# Shaping a minibinder against an addiction module antidote protein

The target is an addiction module antidote protein from an unclassified Bifidobacterium, and the sequence used may be just one domain of it.

Target sequence: MTEFKEYDISDHLRSKQEIADYINDSFAEASAIDDDQEAASTMLAVLRDAATAERKMSDIARRADVGRSSLYHSLSKDANPSFRTILSAIRELGWELQITPRKAVA

The site lies toward the target's N-terminus. A loop stretch that includes Phe4, Lys5 and Tyr7 leads into a largely helical region bearing Ile9, His12, Leu13 and Tyr22, along with the acidic Glu18, Asp21, Asp25 and Glu29.

The binder is a 75-residue helical miniprotein that begins without a reliable docked position.

Starting binder: MSEELIDKVIEKLKKKFGMEEDVSEEEQEILDFLKEELEKEMEKAKKSGSSITFAELYKLAKLLYYRYIRKKRKQ

Modelled complex:
Amino acid sequence: MTEFKEYDISDHLRSKQEIADYINDSFAEASAIDDDQEAASTMLAVLRDAATAERKMSDIARRADVGRSSLYHSLSKDANPSFRTILSAIRELGWELQITPRKAVA
Amino acid sequence: MSEELIDKVIEKLKKKFGMEEDVSEEEQEILDFLKEELEKEMEKAKKSGSSITFAELYKLAKLLYYRYIRKKRKQ
Repeated sequence: MTEFKEYDISDHLRSKQEIADYINDSFAEASAIDDDQEAASTMLAVLRDAATAERKMSDIARRADVGRSSLYHSLSKDANPSFRTILSAIRELGWELQITPRKAVA
Repeated sequence: MSEELIDKVIEKLKKKFGMEEDVSEEEQEILDFLKEELEKEMEKAKKSGSSITFAELYKLAKLLYYRYIRKKRKQ
């Protein structure tokens, strides 16, 4: 009997450019979400998708000084990882954080 | 029934990319392409015993949209 499998978008991410586009687009959409928990959960899932697609989970765990299993759960929906963990993931994927002011609403 | 999910994803994409009332021929071509590819992907997931949610299908649709646009620019 075949076990039920969860759908994994990472199989469709074929290049660093597609991964970058995926991250940036998804973060932009998440930034528009009013609920902080929902926005954060969305961003964590995006980082896990990217880390899986680039096969960087072990490297990120090492950089963040956490266990691999612990890292996986830290990038899960409703998790609350430290900012250090988030920064480690971003840097290991080859990205940097920049802050852009949100547009003022008239 | 399963086509309802794809239709909802397409509507969200139309809002995201500003394809509201007056959809151009080029925009309709993109939407037709996306719908066809999403149908194929849902069939593949069904055959492999996977289920696909709205969120997952939407992520795939966005990816395919940018891939399509990137191809067009190269031509």

All structures and binding effects here come from calculation, not experiment. Each mutant is built from and compared with the incumbent, the best design so far. Mutations always refer to the binder.

## The binder's last two helices and the loop between them

Should E41Q, I52V, K59I and R70K be adopted, the target is predicted to be held more weakly. The mutations remove charges from helices 2 and 3, shorten a loop side chain and exchange one base for another. Neither design docks convincingly, so contacts cannot explain the difference. The starting binder remains the incumbent.

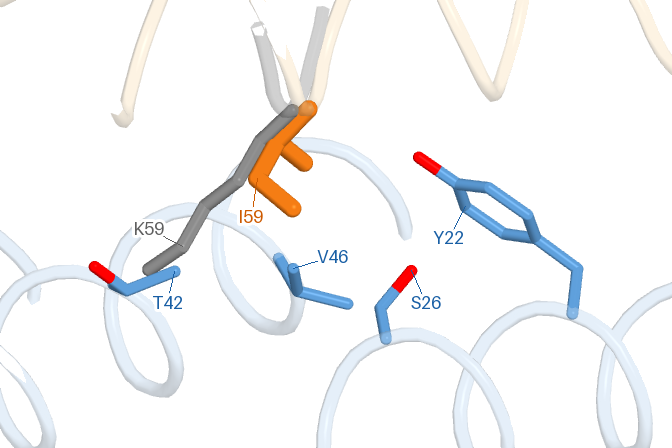
K59I near target Tyr22, Ser26, Thr42 and Val46, with the old binder laid onto the new pose, the old side chain gray, the new one orange and target residues blue. Only one of the repeated predictions is pictured each time, with dashes for its possible hydrogen bonds; some don't hold up in repeat predictions, and the text doesn't count them.

The mutant with G49K and S50I is a stronger predicted hit than the incumbent. A credible pose now appears. In the binder's loop, Lys49 rests against target Phe4 and makes a backbone-to-backbone hydrogen bond with target Lys5, while Ile50 lies against target Lys5 and Tyr7. Replacing glycine restricts a flexible backbone, and isoleucine offers more nonpolar surface than serine. Either could help two loops settle together, and both mutations are carried forward.

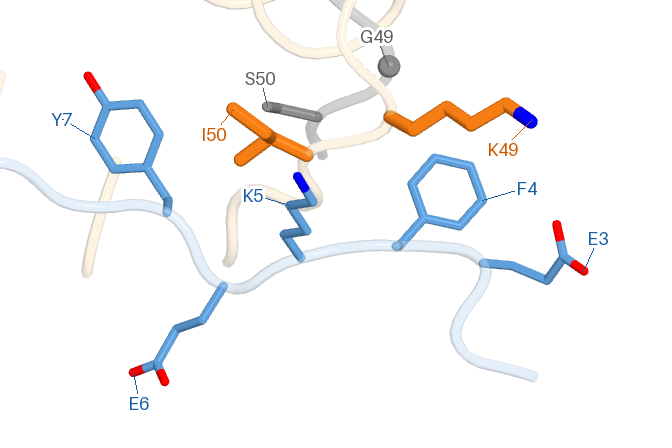
G49K and S50I beside the target stretch from Glu3 to Tyr7.

## Helix 3 across the site

Next comes the binder carrying E41D, Y58M, R67H and R70F, which falls far below the incumbent in predicted binding. It no longer docks reliably. In the incumbent, binder Glu41 hydrogen-bonds to target Tyr7 and His12, and binder Tyr58 to target Glu29. Binder Arg67 forms a salt bridge with target Glu18, and binder Arg70 with target Glu18 and Asp21.

Aspartate has less reach than glutamate, methionine lacks tyrosine's hydroxyl, and neither histidine nor phenylalanine supplies a dependable positive charge. Losing so much polar complementarity plausibly undoes the pose, though no single mutation can be blamed. None is kept.

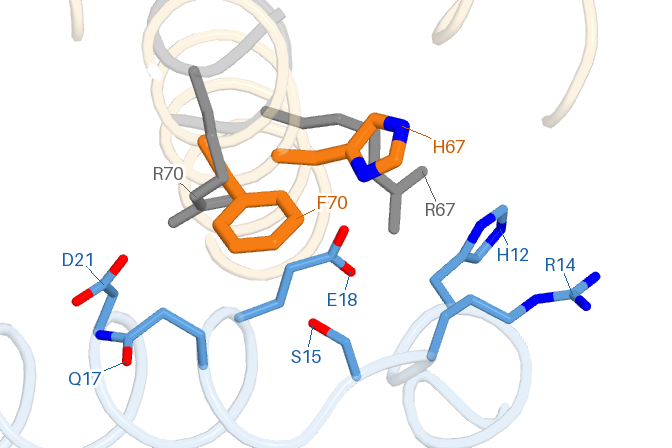
R67H and R70F near target His12, Arg14, Gln17, Glu18 and Asp21.

If L63I is adopted, the target is expected to be held far more tightly. Leu63, on binder helix 3, lies against target His12, Leu13 and Glu18. Ile63 keeps the Leu13 contact and meets target Ile9 and Tyr22 instead, a more hydrophobic setting. The two side chains are isomers, but isoleucine branches closer to the backbone, so the gain probably comes from shape.

The surrounding interface adjusts too. Binder Lys59 gains contact with target Ile9, and binder Tyr66 with target Asp21. Binder Ser51 loses a backbone hydrogen bond to target Tyr7, and binder Lys62 stops leaning on target Glu29. This mutant becomes the incumbent.

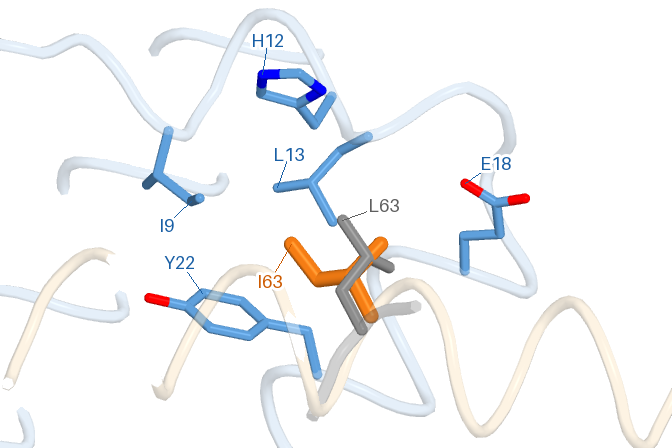
L63I among target Ile9, His12, Leu13, Glu18 and Tyr22.

With K16L, S48Q, K59R and I63V, the binder is a weaker hit in the prediction. Leu16, on helix 1, cannot make the lysine's salt bridges to target Asp25 and Glu29. Arg59 stays against target Tyr22 but leaves Ile9, and pairs with target Glu29 in place of Asp49. Val63, a carbon smaller than isoleucine, keeps only target Leu13. Position 48 makes no lasting contact either way.

Hydrogen bonds from binder Tyr58 to target Glu29 and from binder Lys62 to target Ser26 also disappear. Both thinner packing and lost polar contacts may contribute, and the incumbent stays.

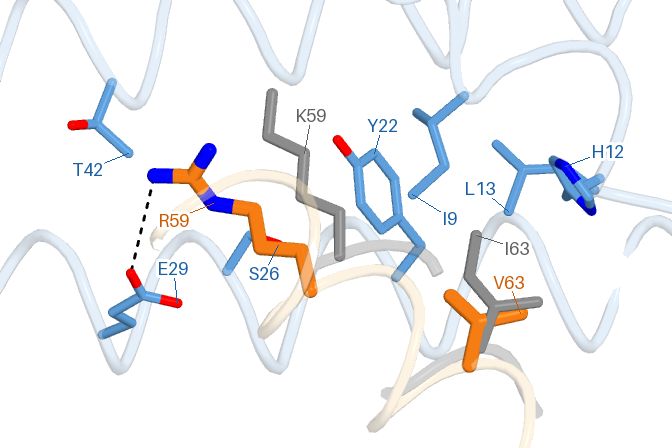
K59R and I63V near target Ile9, Leu13, Tyr22 and Glu29.

## Outer positions and the target's acidic face

The binder carrying D22G and K71M roughly matches the incumbent in computed binding. Position 22 sits in a loop and position 71 late in helix 3, and neither engages the target steadily before or after. Removing these charges appears to matter little, and the mutations are not taken up.

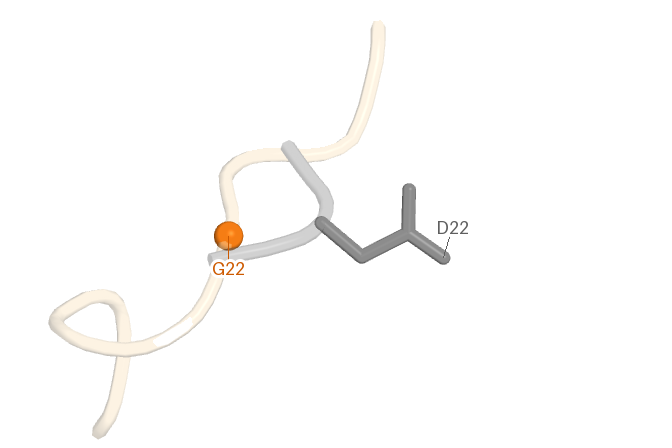
D22G, with no target residue near enough to draw.

Should I30A, A55E, Y66L and K71R be adopted, a looser hold on the target is predicted. Only position 66 is in steady contact. Binder Tyr66 lies across target Asp21 and Asp25 and hydrogen-bonds to the latter, whereas Leu66 merely grazes Asp21. Binder Lys59 picks up a hydrogen bond to target Tyr22.

The tyrosine is the visible loss, but that does not make it the cause. Ala30 could alter the binder's own packing, and Glu55 adds negative charge to a helix that faces an acidic surface. The set is discarded.

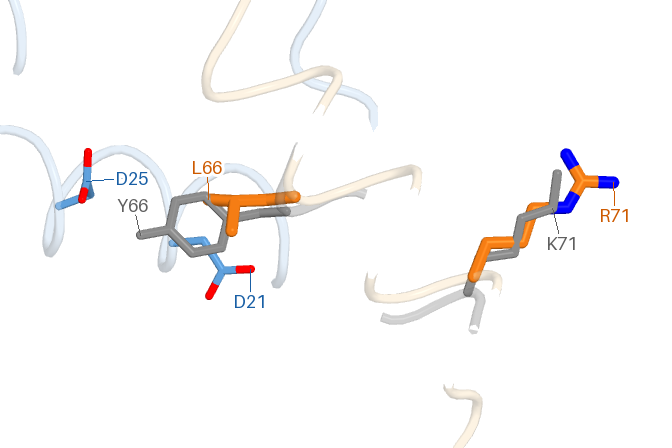
Y66L and K71R, with target Asp21 and Asp25.

The K62N mutant is a comparable predicted hit to the incumbent. Binder Lys62 forms salt bridges with target Asp25 and Glu29 and a hydrogen bond with target Ser26, while the shorter, neutral asparagine only brushes Asp25. The contacts alone would suggest a penalty. One possible explanation is that exposed charges interact nearly as well with water as with each other, so such bridges can add little. Lys62 stays.

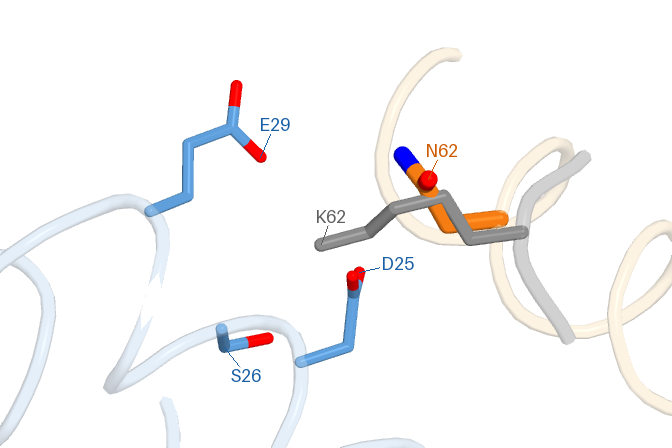
K62N facing target Asp25, Ser26 and Glu29.

## Around target Tyr7 and along the helices

The binder bearing E41Q and I52Y underperforms the incumbent in modelled binding. Binder Glu41 rests against target Tyr7 and His12 and hydrogen-bonds to both, but Gln41 scarcely reaches His12. Loop position 52 contacts target Tyr7 as either isoleucine or tyrosine. A carboxylate is a stronger hydrogen-bond acceptor than an amide, which makes E41Q the likelier culprit, although the bulkier Tyr52 cannot be cleared. Neither is retained.

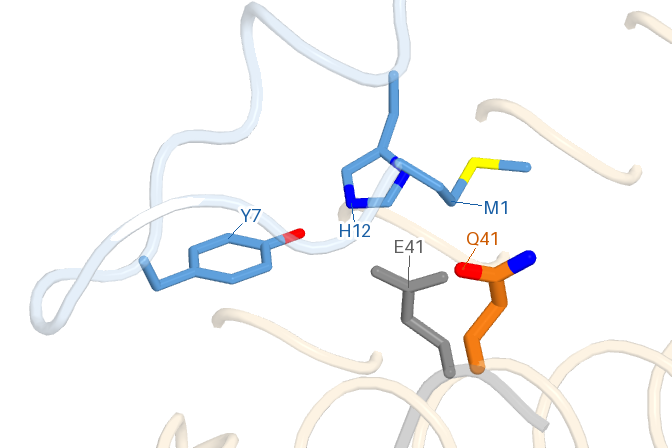
E41Q near target Met1, Tyr7 and His12.

If E56Y, K59W, L60F and R67Y are adopted, the target is expected to be held far more weakly. No dependable pose survives these aromatic substitutions on helix 3. In the incumbent, binder Glu56 meets target Tyr7, and binder Leu60 meets target Ile9 and His12. Binder Lys59 lays its chain against target Ile9 and Tyr22 and pairs its charge with target Asp49. Binder Arg67 bridges to target Glu18 and hydrogen-bonds to the backbone of target His12, despite lying close to the like-charged target Arg14.

The rings probably crowd a surface that already fits, while also removing salt bridges. The incumbent is unchanged.

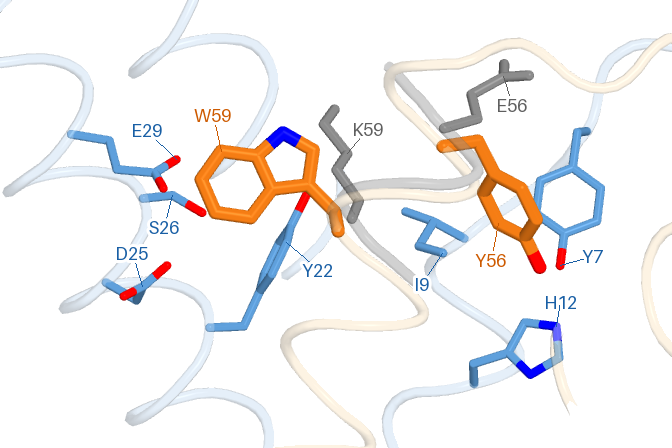
K59W and E56Y near target Tyr7, Ile9, His12 and Tyr22, with the mutant laid onto the incumbent's pose.

Combining K16R, V23P, S51N and K74A gives a stronger predicted hit. Binder Arg16 keeps the salt bridge to target Asp25 and now lies against target Glu29 without bridging to it. Its neighbor, binder Phe17, gains contact with Asp25. Asn51 adds target Phe4 to the serine's glancing contacts with target Lys5 and Tyr7, while positions 23 and 74 make no steady contact.

Helix 1 may sit more snugly, or proline may stiffen its loop, but these modest changes do not single out a cause. All four mutations pass into the new incumbent.

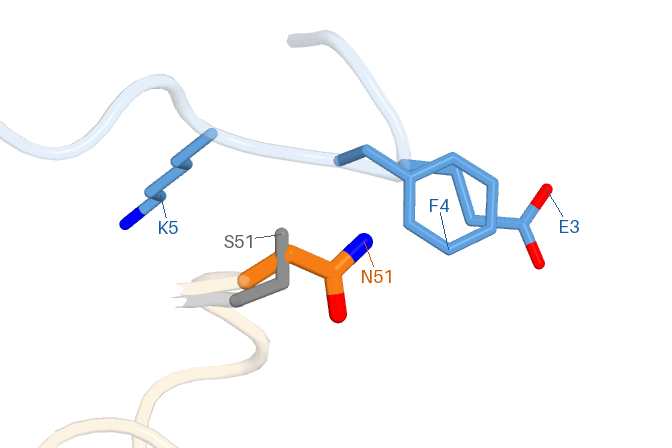
S51N beside target Glu3, Phe4 and Lys5.

## The rim and the nonpolar patch

The binder carrying Y66L alone is about level with the incumbent in predicted binding. Leu66 gives up the contact and hydrogen bond with target Asp25 but stays against target Asp21. Nearby, binder Lys62 gains packing on target Tyr22 and binder Arg67 on target Glu18, while binder Arg70 loses its packing on Asp21.

The tyrosine's hydrogen bond therefore looks dispensable here. The earlier decline involving Y66L may have come from its companion mutations or the different background. Tyr66 remains.

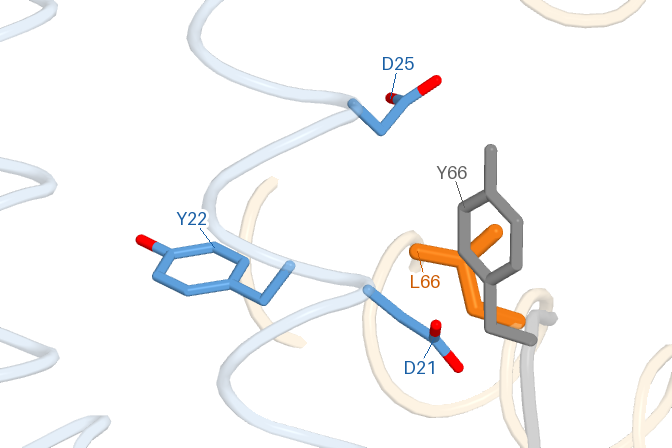
Y66L near target Asp21, Tyr22 and Asp25.

Should I30A and S48E be adopted, the target is predicted to be held about as tightly. Both lie in binder helix 2. Position 30 still has no steady contact, and Glu48 only skims target Lys5. Opposite charges in such loose proximity seem to offer little, and the pair is left behind.

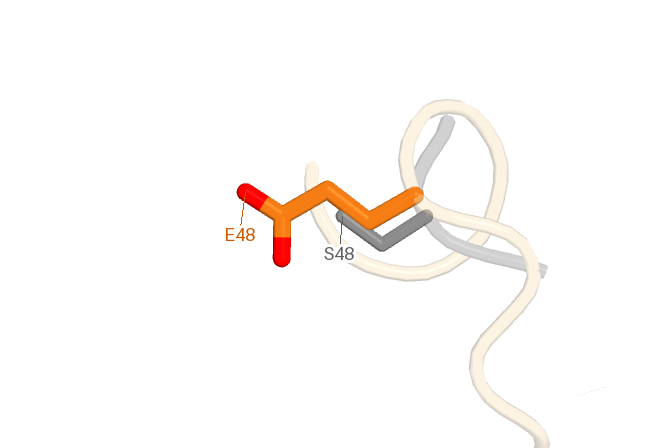
I30A and S48E's mutant, centered on S48E, with no target residue close enough to draw.

The K44R mutant is a comparable hit by computation. This helix 2 position keeps its positive charge and makes no persistent target contact with either side chain, which fits the lack of effect. Lys44 stays.

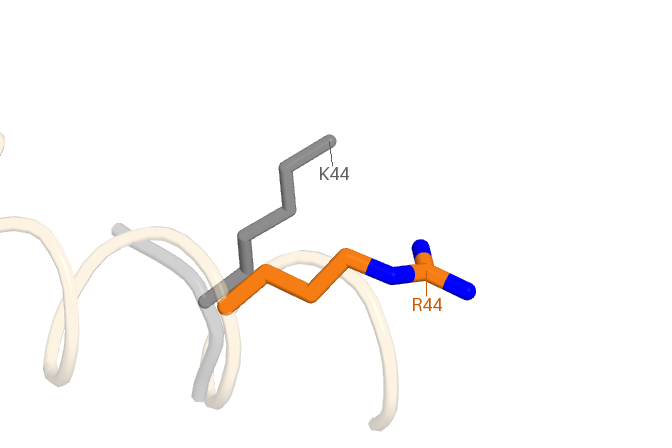
K44R, with no target residue within drawing range.

The binder with R16H, I50W, K62Q and I63V greatly underperforms the incumbent in predicted binding. It loses its well-defined pose. His16 and Gln62 withdraw positive charge from target Asp25 and Glu29, Trp50 brings a large ring to the loop beside target Lys5 and Tyr7, and Val63 offers less bulk to target Ile9, Leu13 and Tyr22.

Because K62N was tolerated, losing that lysine alone is an unlikely explanation. Valine at 63 has now appeared in two weaker mutants, which is suggestive, but it is never tested alone. The set is dropped.

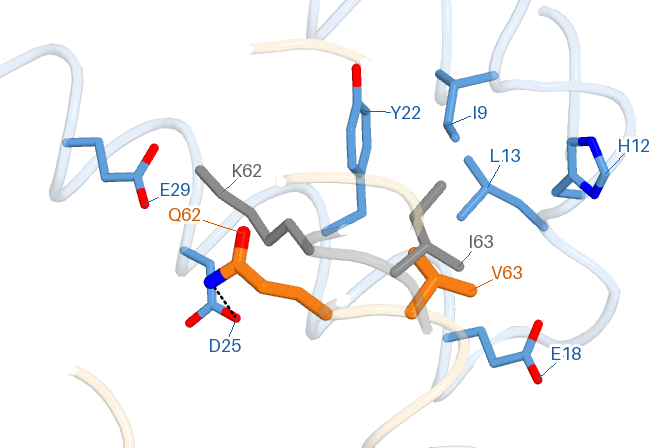
I63V and K62Q near target Ile9, Leu13, Tyr22, Asp25 and Glu29.

If I50R is adopted, the expected hold on the target is about the same. Binder Arg50 loses the isoleucine's contact with target Lys5, keeps target Tyr7 and hydrogen-bonds to the backbone of target Glu6. Binder Ala45 also comes against Tyr7. Arginine's long stem can apparently stand in for a hydrophobic side chain here, and the gains may offset the loss. Ile50 is retained.

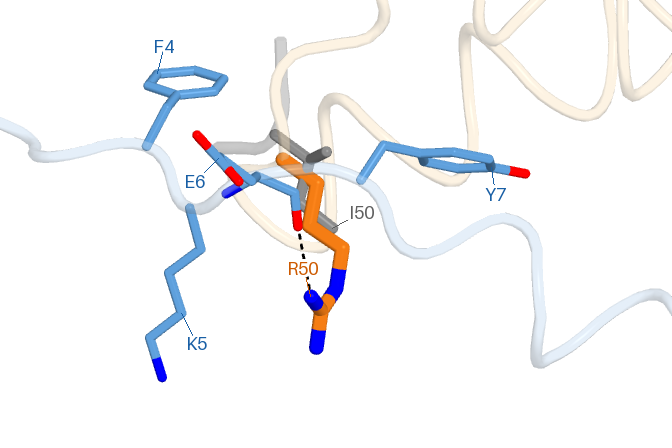
I50R alongside target Phe4, Lys5, Glu6 and Tyr7.

## The complete interface

The best design carries K16R, V23P, G49K, S50I, S51N, L63I and K74A. It has a confidently modelled interface and is predicted to bind far better than the starting binder.

Final binder: MSEELIDKVIEKLKKRFGMEEDPSEEEQEILDFLKEELEKEMEKAKKSKINITFAELYKLAKILYYRYIRKKRAQ

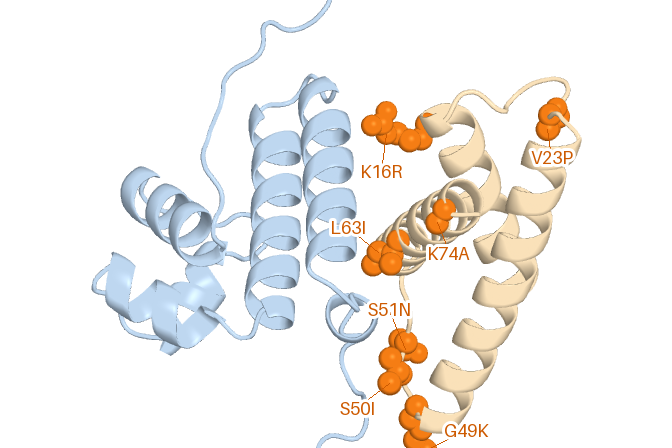
The whole final complex, with the target pale blue, the binder pale orange and side chains that differ from the start as orange spheres.

## What this target asks of a binder

The predictions favor a closely fitted nonpolar center on binder helix 3. Isoleucine at 63, against target Ile9, Leu13 and Tyr22, is the best-supported choice, with binder Leu60 and the chain of Lys59 beside it. Target Tyr7 provides another anchor, surrounded by binder Glu41, Ile50, Ile52 and Glu56. Position 41 appears to want a long hydrogen-bond acceptor, while position 50 accepts isoleucine or arginine.

Around this center, the models favor positive side chains facing the target's acids: binder Arg16 at Asp25, Lys59 at Asp49, Arg67 at Glu18 and Arg70 at Asp21. Binder Tyr58 adds a hydrogen bond to target Glu29. Support for these comes from contacts and grouped mutations, so their individual worth is uncertain. Binder Lys62 and Tyr66, for all their contacts, can each be replaced with little predicted cost.

The predictions argue against stripping several charged contacts at once, loading the center of helix 3 with aromatic rings and, more tentatively, shrinking position 63. Mutants changed only at positions without firm target contact bring no clear predicted gain.